# Shaping a nanobody against a DUF1488 protein

The target is a bacterial DUF1488 domain-containing protein, or possibly one domain of it. The site is largely helical, with some loop and strand, and mixes charged and hydrophobic side chains.

Target sequence: MSNVLIEGRFVVCAACRYGDLIVCGARHYDMVMHSQLRQIREDKLFDFEAVGRAEQGFIDQFGVFMSREEAFKVAKAAGQLNVRRLKTPHPDSTELFSEDLY

Starting nanobody (VHH): QVQLQESGGGLVQAGGSLRLSCAASGRTFSDYNMGWFRQAPGKEREFVTAISSSGGRTNYADSVKGRFTISRDNAKNTAYLQMNSLKPEDTAVYYCAGLVDDIDSPSGFKLYWGQGTQVTVSS

A model of the two together, with the target as the first chain:
């Protein structure tokens, strides 16, 4: 299935991907995300190698993981960027951060 | 925060056994998953085995299954690696590692390494 253009997608929440495992939170490494990481460590003997492959990003409303760069395009197109980001002096930034949303 | 120190390495003949220890200092050893890695000359560091913080779950690289056993004693803040039926291919520097969730780390986890102990298996 080809990816739909940015149209109709929304950024839902911050996420980290560890291989095929995704954890989510309102912000990266907030207490919600932290509790998930602790549970994963205890339940699945979290892969020591996966630590070095951690990817920070976001998920859309379909549960699809996005890099910070893809998420920025999606959030911008969907009108989700906080006025603080719109006023930012970093016009070259193409990465989304959770404080850009809320 | 934990500091890790390995011991028990040395020279042993093929078919022999060694027991490595990893003494941890600092707080909350029982919060850490513990593992052993090894690095042979000219090769990348590779995973050998790991044990969960409670000791209830273990994982082994295929090359050591049935020969190596990981264990831990949380009261003594120590992890162990029993190595039996050693082969020349097991020659490497063995590193103890500790893994814990860490809200301040960029990956959400913090990985601590020991300094390593040499194991040499002669034919």
């Amino acid at each position: 299935m080809s990816n739909v253009l940015i149209e109709g997608r929304f950024v839902v929440c911050a996420a980290c991907r560890y291989g095929d495992l995704i954890v989510c939170g309102a912000r990266h490494y907030d207490m919600v995300m932290h509790s998930q990481l602790r549970q994963i460590r205890e339940d699945k003997l979290f892969d020591f190698e996966a630590v070095g492959r951690a990817e920070q990003g976001f998920i859309d409303q379909f549960g699809v993981f996005m890099s910070r760069e893809e998420a920025f395009k999606v959030a911008k197109a969907a009108g989700q960027l906080n006025v603080r980001r719109l006023k930012t002096p970093h016009p070259d930034s193409t990465e989304l951060f959770s404080e850009d949303l809320y | 925060q934990v500091q890790l120190q390995e011991s028990g390495g040395g020279l042993v003949q093929a078919g022999g056994s060694l027991r490595l220890s990893c003494a941890a200092s600092g707080r909350t050893f029982s919060d850490y998953n513990m593992g052993w890695f090894r690095q042979a000359p000219g090769k990348e560091r590779e995973f050998v085995t790991a044990i969960s913080s409670s000791g209830g779950r273990t994982n082994y690289a295929d090359s050591v299954k049935g020969r190596f056993t990981i264990s831990r004693d949380n009261a003594k803040n120590t992890a162990y690696l029993q190595m039996n039926s050693l082969k020349p291919e097991d020659t490497a520097v063995y590193y103890c590692a500790g893994l814990v969730d860490d809200i301040d780390s960029p990956s959400g986890f913090k990985l601590y390494w020991g300094q390593g102990t040499q194991v040499t298996v002669s034919s």

Numbering is sequential along each chain, without an antibody scheme. All structures and binding outcomes here are computed, not measured. Each candidate adds swaps to the running best, initially the starting nanobody.

## Candidate 1

Problem: Say what N33→Y, I103→V and S107→D do to the interaction with the target.

Solution: They are predicted to loosen it. CDR1 gains a bulky ring, while CDR3 loses a methyl group and gains an acid. Neither this candidate nor the start can be placed reliably on the target, so contacts offer no explanation. The start remains the running best.

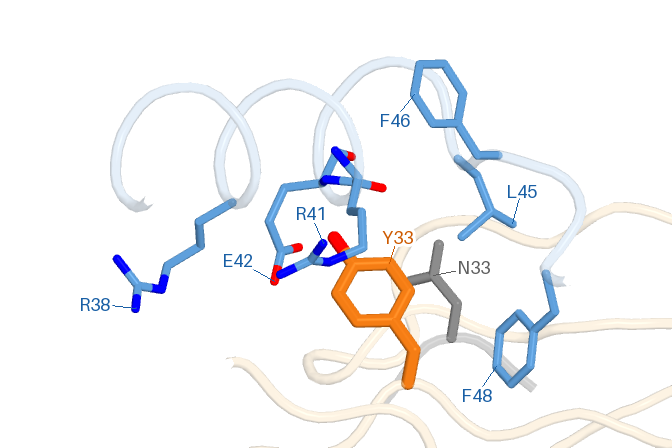
N33→Y, with the old side chain gray, the new one orange, and target residues including R41, L45 and F48 blue. The close-ups each come from a single predicted structure, whose polar contacts are dashed; the text goes by what most predictions agree on, which may be fewer bonds.

## Candidate 2

Problem: Predict the consequence of N33→D and S53→W for target engagement.

Solution: Engagement is predicted to strengthen, and a defined pose emerges. In CDR1, D33 forms a salt bridge with target R41, which neutral asparagine cannot do, and rests against target L45 and F48. In CDR2, W53 lies against that arginine and hydrogen-bonds to its backbone. Together they plausibly anchor the nanobody, and both carry forward.

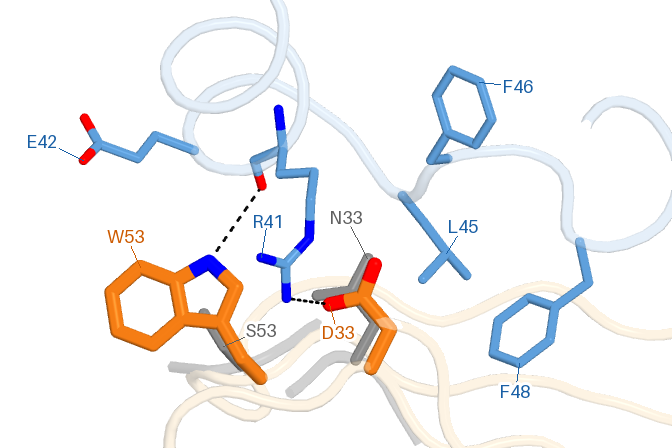
N33→D and S53→W with target R41, E42, L45 and F48.

## Candidate 3

Problem: Is it true that I51→L, R57→S and D102→V would leave binding unaffected?

Solution: No, predicted binding rises. In CDR2, position 51 still grazes target L45, while S57 trades arginine's contacts with target D43 and K44 for lighter ones. In CDR3, V102 makes a backbone hydrogen bond to target H34, where aspartate had no lasting partner.

Binder I103, D104 and G108 also gain contacts with target D30, Y29 and H34, respectively. A better-seated CDR3 may outweigh bonds lost by binder D31 and D101. All three swaps are kept.

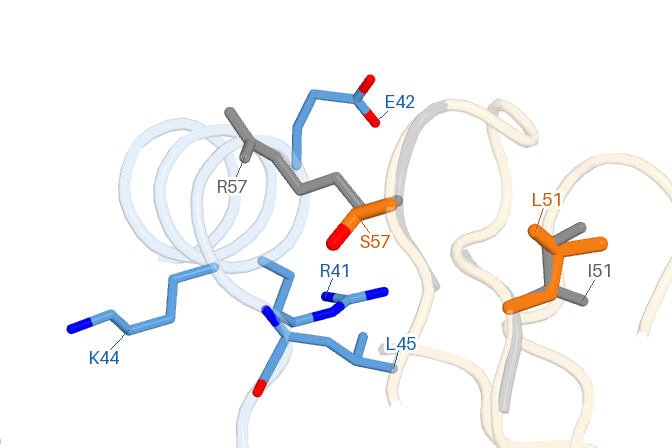
R57→S and I51→L near target K44 and L45, with the old binder laid onto the new pose.

## Candidate 4

Problem: Do L99→E, V102→S and S107→F make the nanobody less effective at binding?

Solution: Yes, far less effective in the prediction, with no dependable pose. Binder L99 normally sits against target F48 and V51, so burying a charge there is a likely cost, though the other two CDR3 swaps may contribute. None is kept.

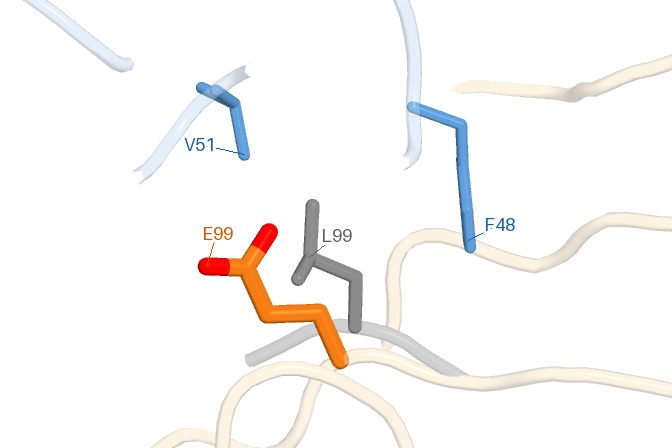
L99→E beside target F48 and V51, overlaid on the earlier pose.

## Candidate 5

Problem: True or false: the S54→N, D104→Q, P106→Y candidate would outperform the running best.

Solution: False, it is predicted to underperform badly, and its placement becomes uncertain. In the running best, S54 hydrogen-bonds to target E42, while D104 and P106 bond through their backbones to target Y29 and Q56. Replacing rigid proline could reshape that stretch of CDR3. The swaps are dropped.

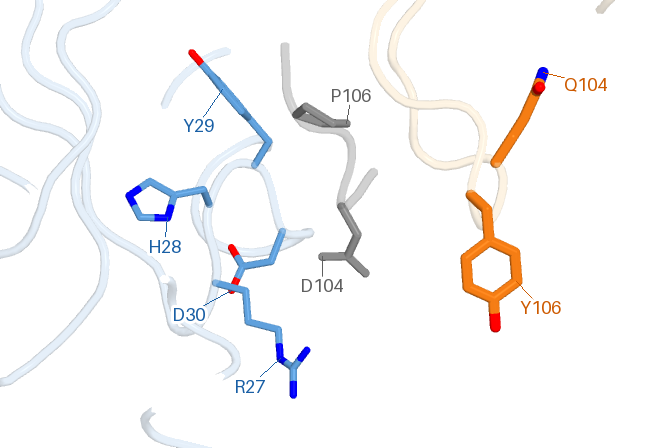
D104→Q and P106→Y near target H28, Y29 and D30, overlaid on the earlier pose.

## Candidate 6

Problem: Say what D31→E, L51→I and S54→E do to the interaction.

Solution: They greatly loosen the modelled interaction. Binder position 31 loses its salt bridge with target R38 despite keeping its charge, and position 51 loses its light touch on target L45. E54 puts a negative charge beside target E42, replacing a hydrogen bond with probable repulsion. A salt bridge regained between binder D101 and target R41 apparently cannot compensate. The running best stands.

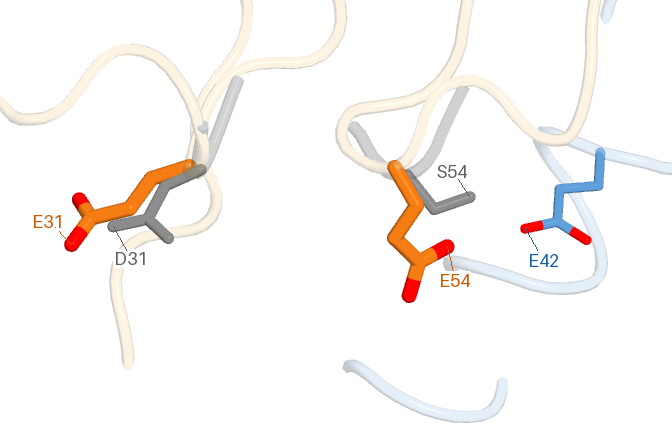
S54→E and D31→E with target E42, the old binder laid onto the new pose.

## Candidate 7

Problem: Predict the consequence of A50→G and G108→P for target engagement.

Solution: Weaker engagement is expected. G50 lacks the methyl that met target F48. P108 leans on target Y29, but glycine's backbone bond to target H34 disappears. Binder D33, A97 and L99 also lose target F48 as contacts shift toward neighbouring F46, perhaps a poorer fit. The pair is set aside.

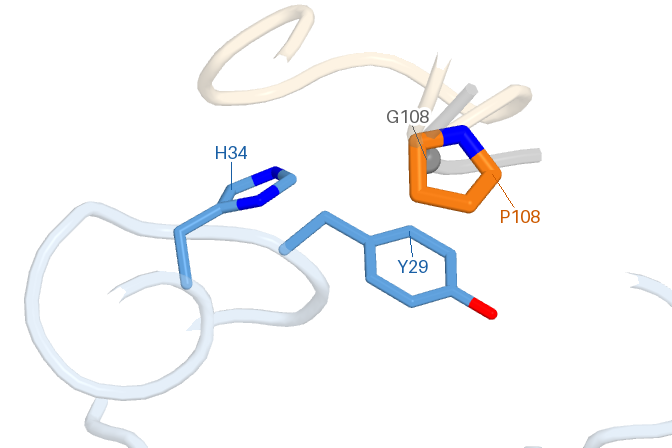
G108→P with target Y29 and H34.

## Candidate 8

Problem: Is it true that I103→Y, G108→M and F109→Y would leave binding unaffected?

Solution: No, computed binding drops sharply, leaving no trustworthy pose. All three original CDR3 residues contact target H34, and F109 also meets target Y29, L37 and V51. Each swap adds bulk, so crowding is a reasonable guess. None carries forward.

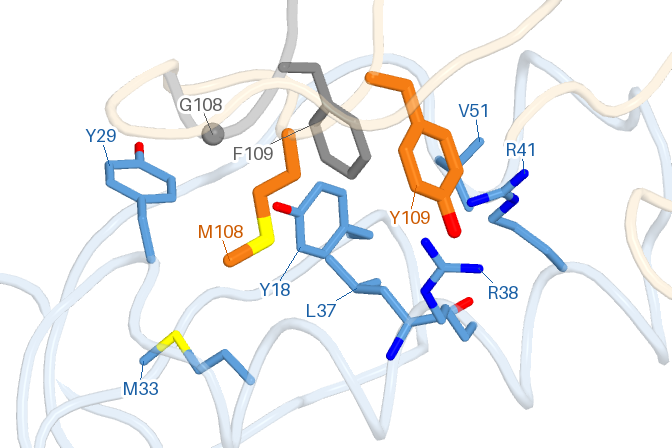
F109→Y and G108→M with target Y18, Y29, L37 and V51.

## Candidate 9

Problem: Do A50→G, S107→P and F109→L make the nanobody less effective at binding?

Solution: No, it is predicted to be more effective. L109 retains target L37 and V51 and exchanges target Y29 and H34 for Y18 and F46, suggesting that leucine suits this hydrophobic patch. P107 settles against target Y29, which serine only skimmed. Binder D31 regains a backbone bond to target R41, though some polar contacts elsewhere disappear.

G50 only brushes target L45 and F48. It also appears in unsuccessful candidate 7, so its own value is unclear. All three swaps join the running best.

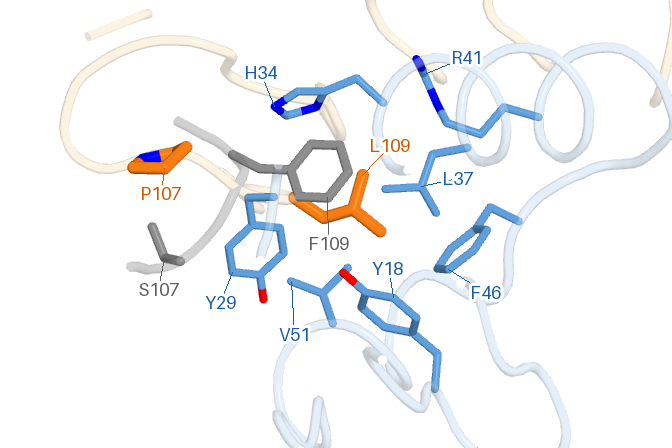
F109→L and S107→P with target Y18, Y29, L37, F46 and V51.

## Candidate 10

Problem: True or false: the G50→M, S52→V, W53→K candidate would outperform the running best.

Solution: False, its predicted binding is far poorer, with no settled pose. Binder W53 spreads across target R38, R41 and E42. Lysine removes that broad ring and would bring positive charge near two arginines, while the other swaps may crowd target L45. These CDR2 swaps are discarded.

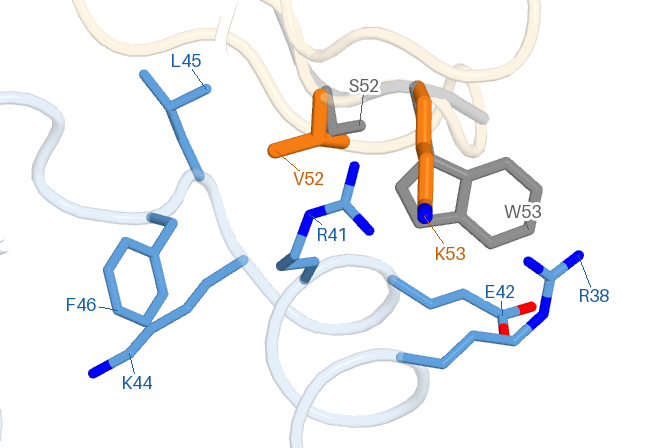
W53→K and S52→V near target R38, R41, E42 and L45, overlaid on the earlier pose.

## Candidate 11

Problem: Say what T58→I and K110→W do to the interaction.

Solution: They are predicted to loosen it severely, and no clear pose survives. T58 in CDR2 and K110 in CDR3 only graze target L45 and V51, respectively, which does not explain so large a loss. Neither swap is kept.

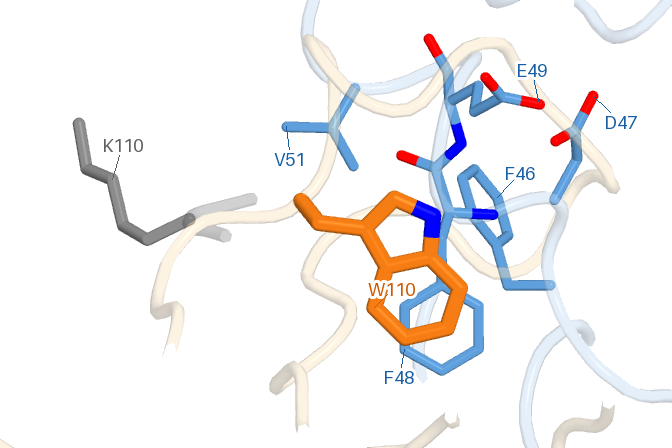
K110→W near target F48, E49 and V51, overlaid on the earlier pose.

## Candidate 12

Problem: Predict the consequence of L51→D, G98→D and G108→Q for target engagement.

Solution: Much weaker engagement is expected, without a reliable placement. The new acids would lie near hydrophobic target L45 and F48, and replacing two glycines may restrict the shapes CDR3 can adopt. The running best is unchanged.

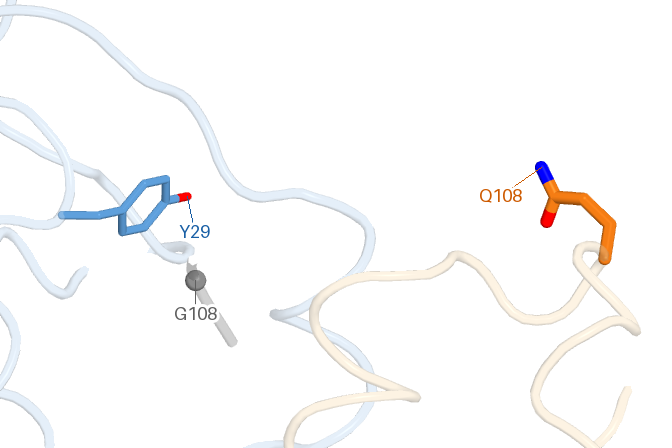
G108→Q beside target Y29, overlaid on the earlier pose.

## Candidate 13

Problem: Is it true that S52→L and L109→I would leave binding unaffected?

Solution: No, predicted binding falls steeply and the pose becomes uncertain. Isoleucine branches nearer the backbone than leucine and may fit poorly among target Y18, L37, F46 and V51. Alternatively, binder L52 may be too large beside target R41 and L45. Both swaps are dropped.

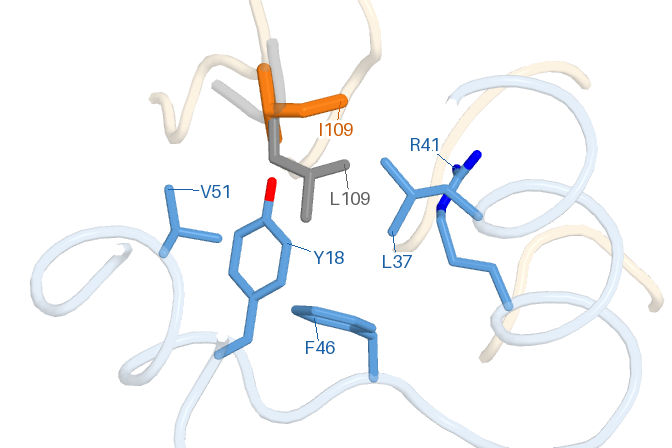
L109→I among target Y18, L37, F46 and V51, overlaid on the earlier pose.

## Candidate 14

Problem: Do D31→E, L99→R and L109→Y make the nanobody less effective at binding?

Solution: Yes, much less effective as modelled, with no convincing pose. The two leucines share target F46 and V51, a surface probably ill suited to a charge or a larger, polar ring. E31 might also disturb the backbone bond to target R41. Nothing carries forward.

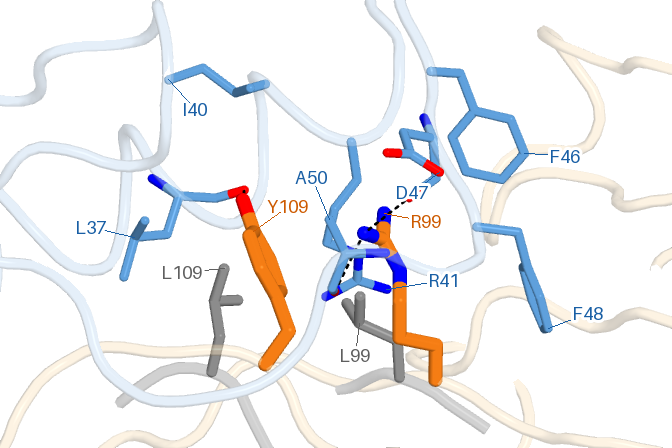
L109→Y and L99→R with target L37, R41, F46 and F48.

## Candidate 15

Problem: True or false: the G108→L, L109→I, K110→F candidate would outperform the running best.

Solution: False, it is predicted to fall far short and cannot be placed with confidence. The swaps alter the well-seated binder L109 and both its lightly engaged neighbours. L109→I recurs from candidate 13, which casts suspicion on it without isolating it. The running best stands.

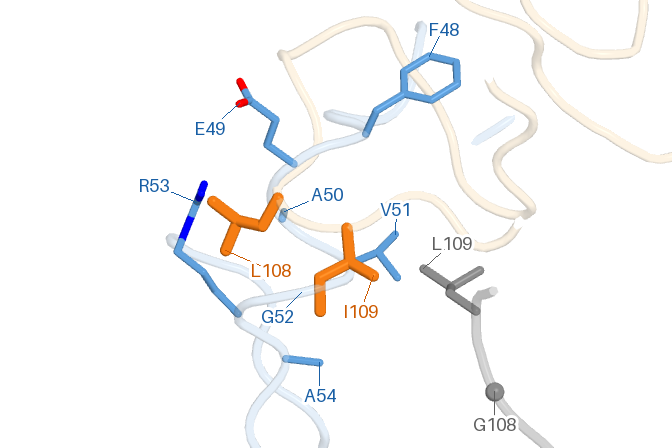
L109→I and G108→L near target F48, V51 and G52, overlaid on the earlier pose.

## Candidate 16

Problem: Say what M34→L, W53→H and L99→Q do to the interaction.

Solution: They greatly loosen the predicted interaction. H53 hydrogen-bonds to target R38 and R41 but loses tryptophan's contact with E42. Q99 gains a backbone bond to target R41 and retains F46, yet loses F48 and V51. Binder position 34 stays peripheral. The added hydrogen bonds seem not to repay the lost nonpolar contact, and the swaps are rejected.

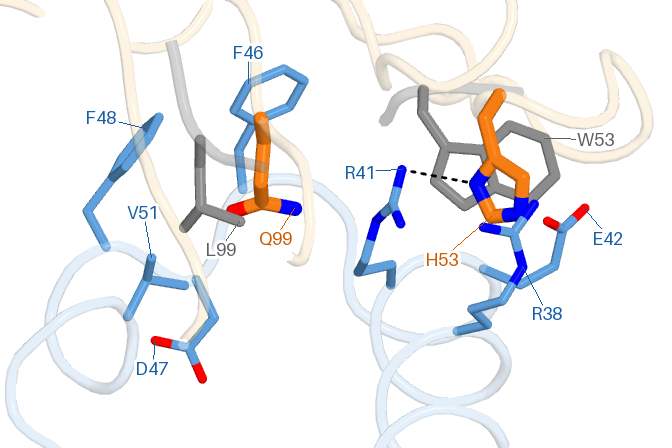
L99→Q and W53→H with target R38, R41, F46 and F48.

## Candidate 17

Problem: Predict the consequence of L51→Y, L99→D and L109→V for target engagement.

Solution: Far weaker engagement is predicted, with no well-defined pose. Binder D99 would face target F46 and F48 with a charge, V109 may underfill leucine's space, and Y51 adds bulk to CDR2. None is kept.

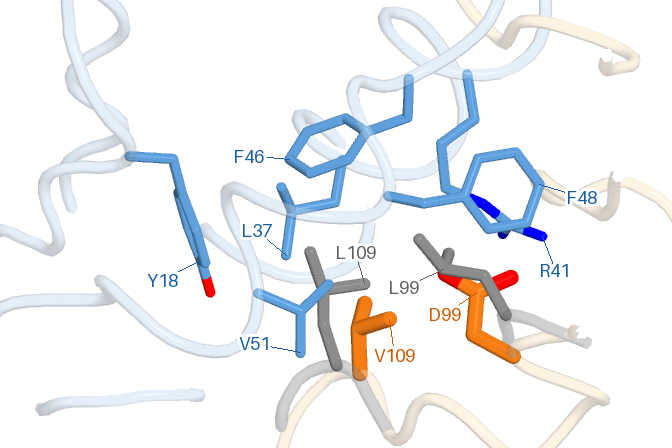
L109→V and L99→D near target L37, F46, F48 and V51, overlaid on the earlier pose.

## What this target wants

Candidate 9 is the overall best, carrying N33→D, A50→G, I51→L, S53→W, R57→S, D102→V, S107→P and F109→L. Its predicted binding far exceeds that of the start, though confidence in the interface is moderate.

Final nanobody: QVQLQESGGGLVQAGGSLRLSCAASGRTFSDYDMGWFRQAPGKEREFVTGLSWSGGSTNYADSVKGRFTISRDNAKNTAYLQMNSLKPEDTAVYYCAGLVDVIDSPPGLKLYWGQGTQVTVSS

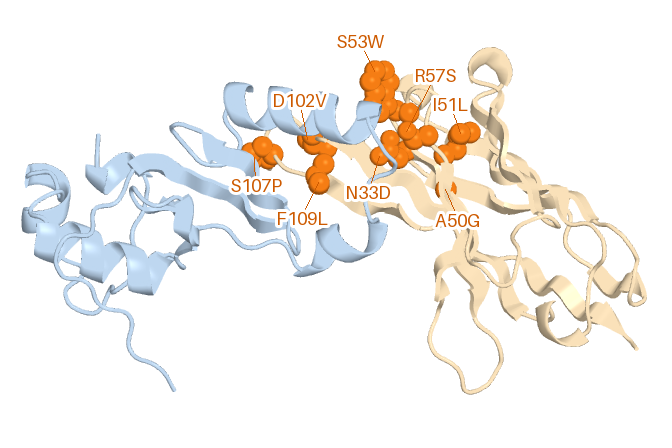
The final complex, with the target pale blue, the binder pale orange, and side chains that differ from the start as orange spheres.

The predictions favor a hydrophobic centre, with leucines at binder positions 99 and 109 covering target Y18, L37, F46, F48 and V51. Binder F37, F47, A97 and L111 further surround target F48.

Beside that centre, they favor an acid at binder position 33 and a broad aromatic ring at 53, both engaging target R41. Around the edge, binder P107 meets target Y29, binder D101 and I103 meet target H34, and binder S57 bonds to the backbone of target D43.

No swap is tested alone, so individual preferences remain inferences. With that caution, the predictions argue against charged or polar residues at binder position 99, tyrosine or β-branched residues at 109, larger side chains at 52, replacing the glycine at 108, and placing an acid beside target E42.